# Designing a minibinder against the chaperone NapD

A tyrosine on one of the β-strands of NapD, a chaperone from Gammaproteobacteria, offers a binder both an aromatic ring and several hydrogen-bonding groups. Beside it, the sheet presents a patch of valines and small residues bordered by charges. A structural model supplied every structure and outcome described here, so the effects are plausible predictions that remain untested.

Target sequence: MAICSLIVQANPQCLDTVKESLGAMKGVEVHAHNEQGKMVVSIDHPSRTYCSQAMSDMTQIQGVMSTSLVYEYQEDLEPGFASK

Starting binder, 93 residues: SAEMMRAARRVMIKFYGVLDGPGEGIEELIEELKRVLRRMMSRRDFRRLEAILRRTRRPRKKLQILLLFLFLASGEEPAAVRAQYEREKAAQQ

A model of the two together, with the target as the first chain:
Amino acid sequence: MAICSLIVQANPQCLDTVKESLGAMKGVEVHAHNEQGKMVVSIDHPSRTYCSQAMSDMTQIQGVMSTSLVYEYQEDLEPGFASK
Amino acid sequence: SAEMMRAARRVMIKFYGVLDGPGEGIEELIEELKRVLRRMMSRRDFRRLEAILRRTRRPRKKLQILLLFLFLASGEEPAAVRAQYEREKAAQQ
Repeated sequence: MAICSLIVQANPQCLDTVKESLGAMKGVEVHAHNEQGKMVVSIDHPSRTYCSQAMSDMTQIQGVMSTSLVYEYQEDLEPGFASK
Repeated sequence: SAEMMRAARRVMIKFYGVLDGPGEGIEELIEELKRVLRRMMSRRDFRRLEAILRRTRRPRKKLQILLLFLFLASGEEPAAVRAQYEREKAAQQ
């Protein structure tokens, strides 16, 4: 499992639409935001590759100005090599 | 204030250390961070945070959410705090 925590700076005039777009992404939760458009966001997904792609995709959402990674936690399971 | 921001940064660095580690002391740090955030947030906002934490079962995820709220409340920049943590970690090796 990978849990990526980030701050998304959105245009304050686009808060509702950015929040909706982020919330539609698998494993993504918007926990809070302030009036300046700074949003606290987590990505919780089994795939580390998905989390990386999701962070990149967030920069393409209209109204998102920047993203800042706070912390990335992951259980390093050997990809495709570990039998469970 | 500058004093509050310095205190917040110290707590953030402590939490990065626990998040990188084997998970010892997670429950204690969850409670410590809640106490810090209670003083930094309105009662209404803190109750909302508590609701989020109640529906979050995994302790490491709770810590990451709490850390996010600390960054939001303090205004600290993640890159700066991360850099300080990495410097201190390297100096201990």

The binder laid helix 4 across the sheet, while helix 1 met target V70 and the tyrosine, Y71. In each round, a script introduced mutations into the current lead, the best design so far. All mutated residues belong to the binder, and their contact partners to the target.

## Round 1

K61→R + L68→E altered two helix 4 residues. K61 had formed salt bridges with target E29 and D44, and L68 had rested against target S5, L6, V40 and V70.

The predicted loss in binding was large. R61 kept only the D44 bridge, and E68 hydrogen-bonded to target S5 but remained between the valines. Burying a carboxylate there was probably costly, although the arginine may have contributed.

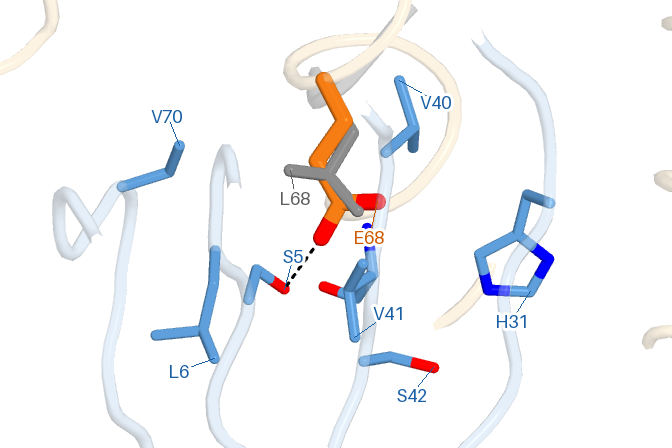
L68→E beside target S5, L6, V40 and V70, with the old side chain gray, the new one orange and target residues blue. Dashes in these pictures mark polar contacts in a single prediction; the text goes by what most predictions agree on, which may be fewer bonds.

## Round 2

In A8→V + D20→E + Q64→M, the helix 1 alanine had no steady target contact. D20, on the same helix, had hydrogen-bonded to target Y71, and Q64 on helix 4 to target S5 and the I3 backbone.

Predicted binding was weaker. V8 made no contact, E20 merely touched Y71, and M64 spread over target I3, C4, S5, Y71 and Y73. Broader packing apparently did not repay the missing hydrogen bonds.

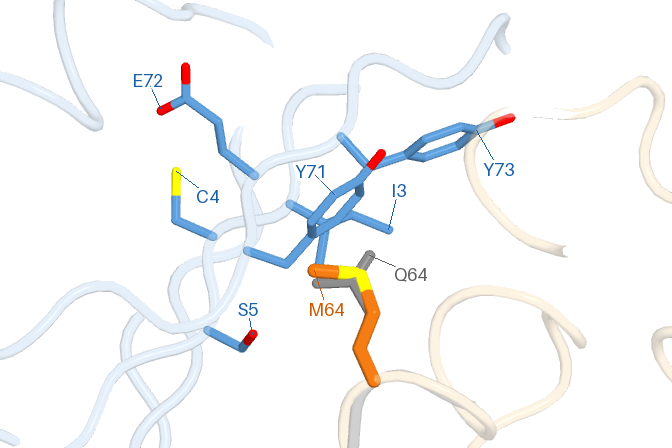
Q64→M among target I3, C4, S5, Y71 and Y73.

## Round 3

L68→A + R82→K shortened the leucine over the valine patch and replaced a helix 5 arginine that bonded to the backbone of target V70.

Predicted binding was essentially unchanged, and the lead was retained. A68 reached only target V40 and K82 lost steady contact, while binder Q64 gained a bond to the target Y71 backbone. A small nonpolar residue thus seemed tolerable at 68.

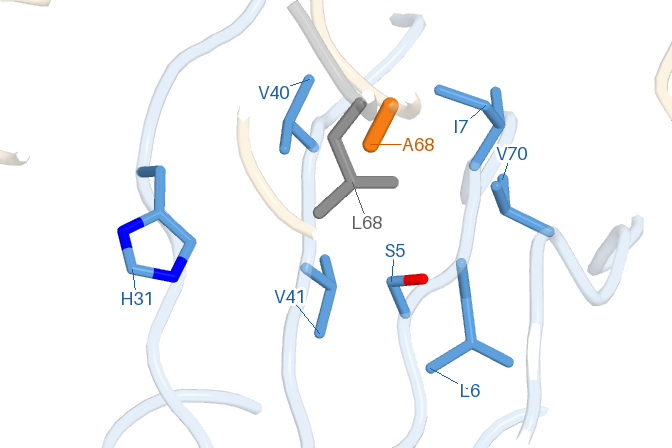
L68→A near target S5, L6, V40 and V70.

## Round 4

K61→P + I65→L exchanged the lysine bridging target E29 and D44, and a helix 4 isoleucine touching target H31.

The pair was predicted to diminish binding sharply. L65 preserved the histidine contact, but P61 touched only target I3, and binder R58 also lost its bridge to D44. Lost charge pairing was a likely cause, perhaps compounded by proline's constraint on the backbone.

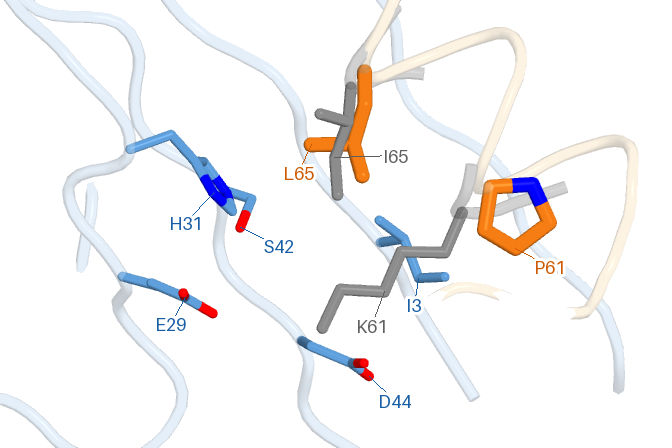
K61→P + I65→L facing target I3, E29, H31 and D44.

## Round 5

D20→L + R60→W + F71→I replaced the aspartate bonded to target Y71 and two helix 4 residues. R60 had lain against target Y73, and F71 against target I7 and V70.

This design was predicted to bind much worse. W60 hydrogen-bonded to Y73 and I71 kept its partners, but L20 lost contact, and binder Y16 came away from target V70 and Y71. A loosened helix 1 may explain the result.

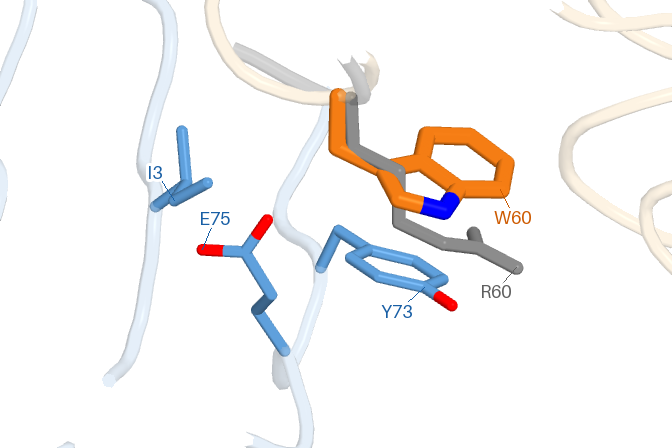
R60→W near target I3, Y73 and E75.

## Round 6

Of the residues in I13→V + L19→M + I26→M, only L19 on helix 1 had steadily touched the target, through a backbone hydrogen bond and packing with Y71. I13 lay on the same helix and I26 on helix 2.

The combination was predicted to boost binding and became the current lead. M19 kept the bond and extended to target Y73, while V13 and M26 made no steady contact. Binder F15 and Q64 added contacts with target Y71, although Y16 lost its hold on target V70. Flexible methionine plausibly suited the two aromatic rings, but its effect was not isolated.

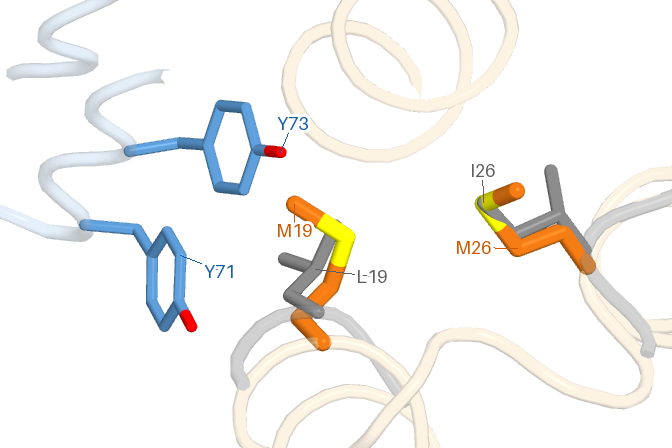
L19→M + I26→M, shown with target Y71 and Y73.

## Round 7

L67→N + L68→F + F69→E changed consecutive helix 4 residues. L67 had touched target V70, L68 the valine patch, and F69 target H31 and A32.

A large predicted loss followed. N67 and E69 only grazed the target, and F68 traded target L6 and V70 for H31, V41 and S42. The bulky ring may have shifted the helix, while the polar replacements gave up hydrophobic contact.

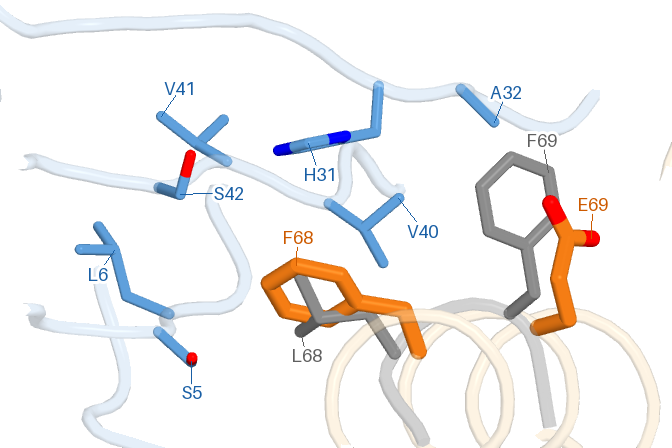
L68→F + F69→E over target S5, H31, A32, V40, V41 and S42.

## Round 8

I65→R + L68→P + L72→I ran along helix 4, from the contact with target H31, across the valines, to a leucine lying against target A32, H33, N34, K38 and V40.

The variant was predicted to bind worse. R65 hydrogen-bonded to H31, P68 touched target I7 and both valines, and I72 reached only target I7 and K38. Salt bridges from binder R58 and K61 were also lost, suggesting that a mid-helix proline disturbed the helix's fit.

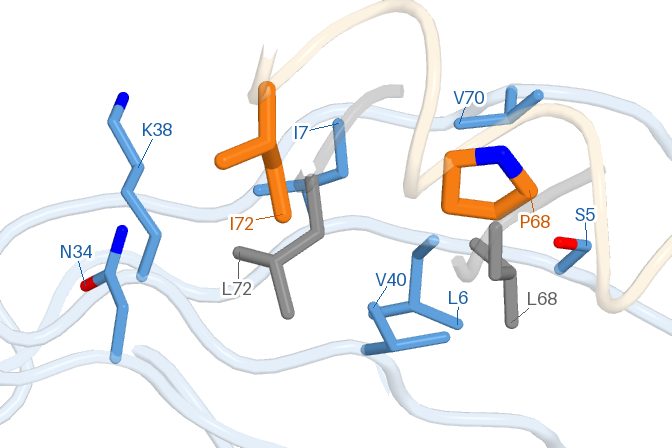
L68→P + L72→I beside target I7, N34, K38, V40 and V70.

## Round 9

P59→L + L67→A replaced a proline at the start of helix 4, which had no steady target contact, and the leucine touching target V70.

Predicted binding was stronger, and both mutations were carried into the new lead. L59 made no steady contact and A67 scarcely reached V70. However, binder F15 now touched that valine, Y16 regained its bond to the valine's backbone, and binder E77 paired with target K38. Alanine may have made room for helix 1, though replacing the proline could also have helped.

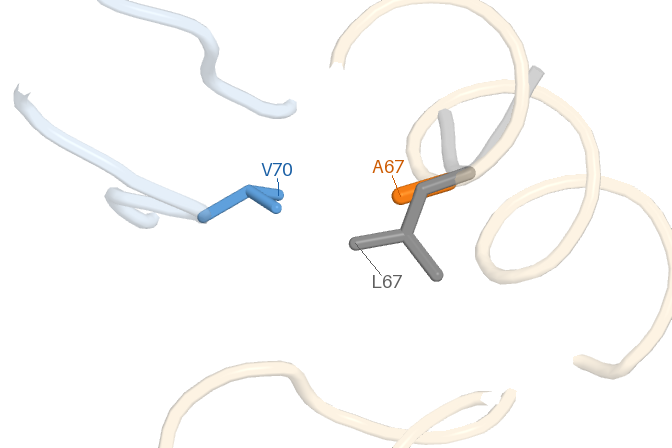
L67→A next to target V70.

## Round 10

R58→Y + Q64→I + L72→E replaced a loop arginine paired with target D44, the glutamine bonded to target I3, S5 and Y71, and the leucine against target N34, K38 and V40.

Predicted binding was far weaker. Y58 lost contact and I64 touched only I3. E72 hydrogen-bonded to N34, but binder E77 lost its bridge to K38. Losing the glutamine's bonds and placing a charge beside V40 were both plausible costs.

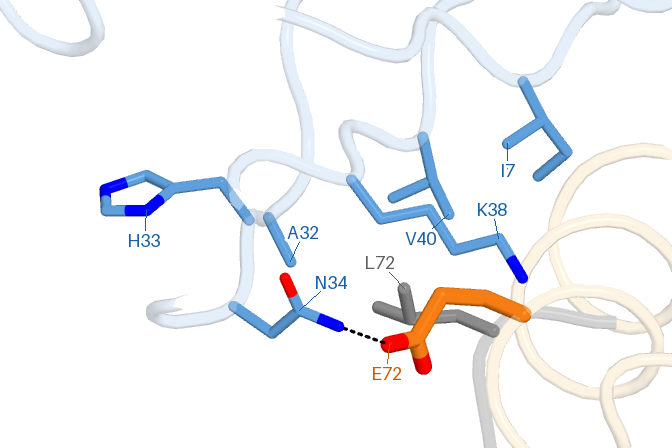
L72→E near target N34, K38 and V40.

## Round 11

I52→K + R58→I exchanged a helix 3 isoleucine touching target H31 and the arginine paired with target D44.

No clear predicted gain or loss resulted, so the lead stood. K52 bonded to H31 and took over target E29 from binder K61, while I58 settled against target I3. These contacts may have offset the lost bridges, or the arginine may have mattered little.

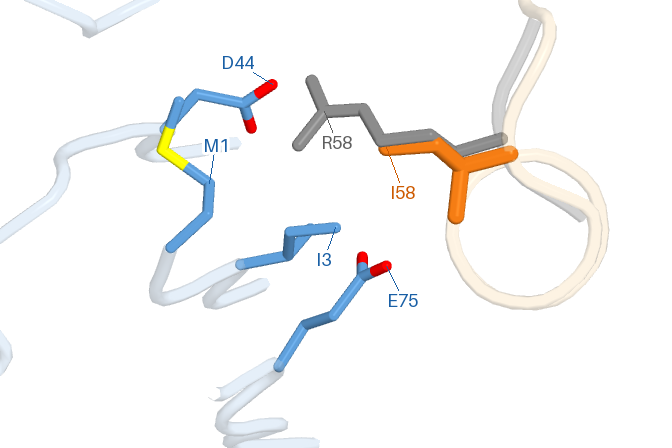
R58→I near target M1, I3 and D44.

## Round 12

M19→Q + P22→S + F71→E involved the methionine spanning target Y71 and Y73, a loop proline without steady contact, and the phenylalanine against target V70.

These mutations were predicted to diminish binding greatly. Q19 only brushed target E72, S22 made no contact, and binder E71 hydrogen-bonded to target Y71. Binder F15, Y16 and D20 also lost interactions, suggesting that this edge needed nonpolar support.

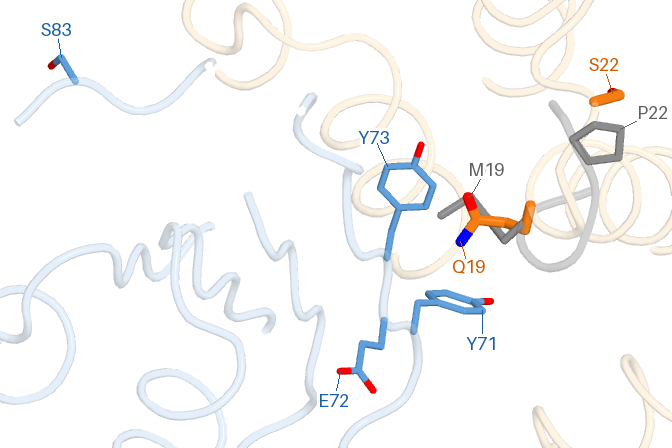
M19→Q + P22→S, shown with target Y71, E72 and Y73.

## Round 13

R60→D + L68→Q + F71→H altered the arginine, by now hydrogen-bonded to target Y73, and two hydrophobic residues touching target V70.

The result was a large predicted loss. D60 touched Y73 without bonding, H71 stayed against V70, and Q68 bonded to the backbones of target L6 and V41. As in round 1, hydrogen bonds probably failed to repay polar burial. Binder R58 also lost its bridge to target D44.

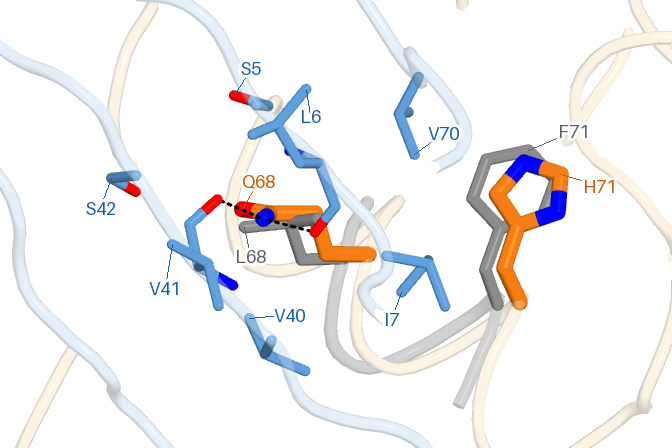
L68→Q + F71→H around target S5, L6, V40, V41 and V70.

## Round 14

R58→Y + K61→E + L72→V removed both basic partners of target D44 and shortened the leucine over target N34, K38 and V40.

The design was predicted to bind worse. Y58 touched target M1 and K84, V72 retreated to target I7 and K38, and E61 sat close to D44. Repulsion between the carboxylates probably contributed, despite a new bridge from binder R55 to target E29.

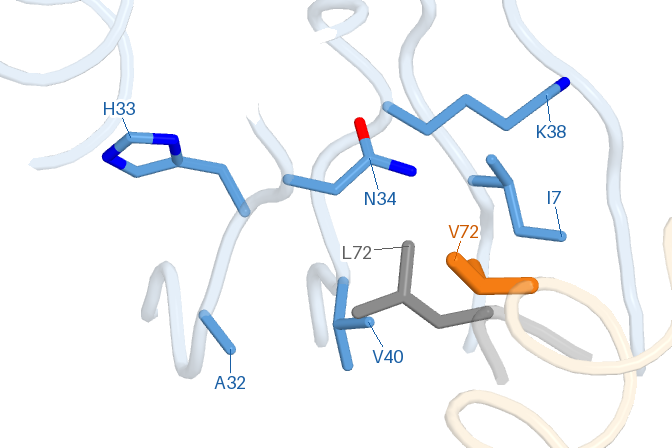
L72→V near target I7, N34, K38 and V40.

## Round 15

R60→W + Q64→L + P78→H replaced the arginine at target Y73, the hydrogen-bonding glutamine, and a helix 5 proline against target S68 and V70.

Predicted binding weakened. W60 kept the Y73 bond and H78 bonded to S68, but L64 touched target I3, S5 and Y71 without bonding. Every nonpolar replacement at 64 had accompanied a predicted loss, suggesting that the amide mattered.

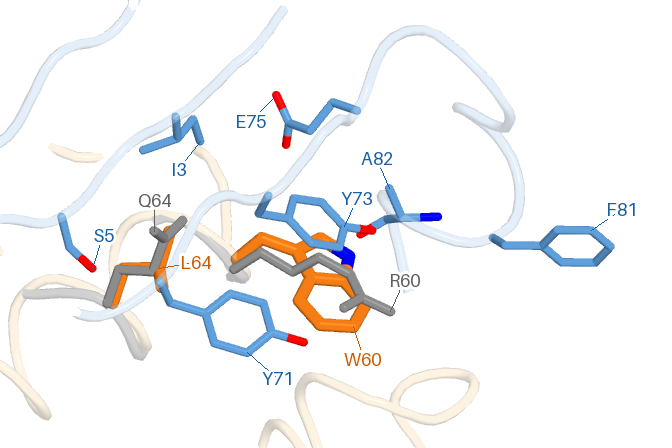
Q64→L + R60→W near target I3, S5, Y71 and Y73.

## Round 16

R58→E + L68→I + P78→N changed the arginine paired with target D44, the leucine over the valines, and the proline beside target S68 and V70.

The set was predicted to diminish binding. I68 added target I7 to its contacts, and N78 bonded to target S68 and the L69 backbone. However, E58 faced D44 with like charge, and binder F15 and Y16 lost their hold on target V70. Either change could have outweighed the additions.

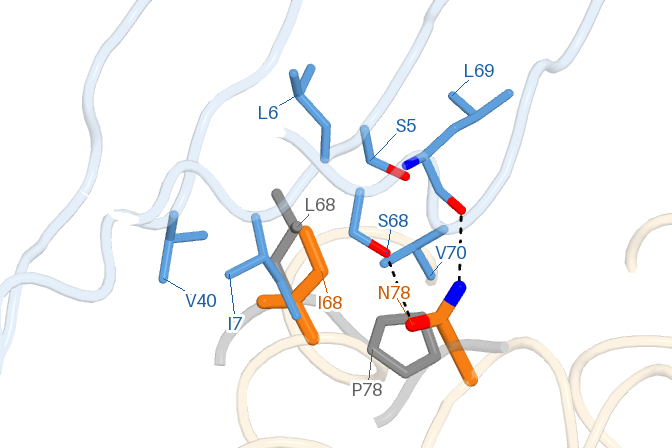
L68→I + P78→N near target I7, V40, S68, L69 and V70.

## What the predictions favor for NapD

The best design came from round 9 and carried I13→V + L19→M + I26→M + P59→L + L67→A. It was predicted to bind far better than the start, with a confidently modelled interface.

Final binder: SAEMMRAARRVMVKFYGVMDGPGEGMEELIEELKRVLRRMMSRRDFRRLEAILRRTRRLRKKLQILALFLFLASGEEPAAVRAQYEREKAAQQ

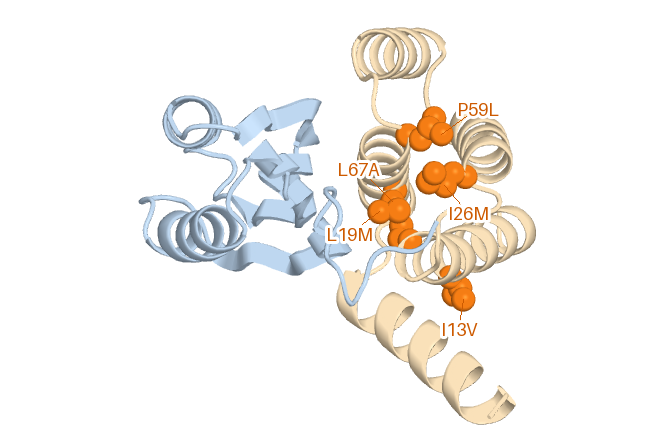
The final complex, with the target pale blue, the binder pale orange and side chains differing from the start as orange spheres.

Because mutations came in groups, individual preferences remained inferences. Around target V70, Y71 and Y73, the predictions favored binder F15, Y16, M19 and F71 for packing, D20 for hydrogen bonding, and a small residue at 67. They also favored binder Q64, whose amide suited target S5 and the nearby strand backbones.

Over the sheet, the models preferred nonpolar binder residues: leucine at 68, where alanine was tolerated, phenylalanine at 69 and leucine at 72. At the rim, they favored binder K61 facing target E29 and D44, and E77 facing target K38, while R58 appeared replaceable. They argued against acids near target D44, prolines within helix 4, and bulky or polar residues at binder position 68, even when these offered new hydrogen bonds.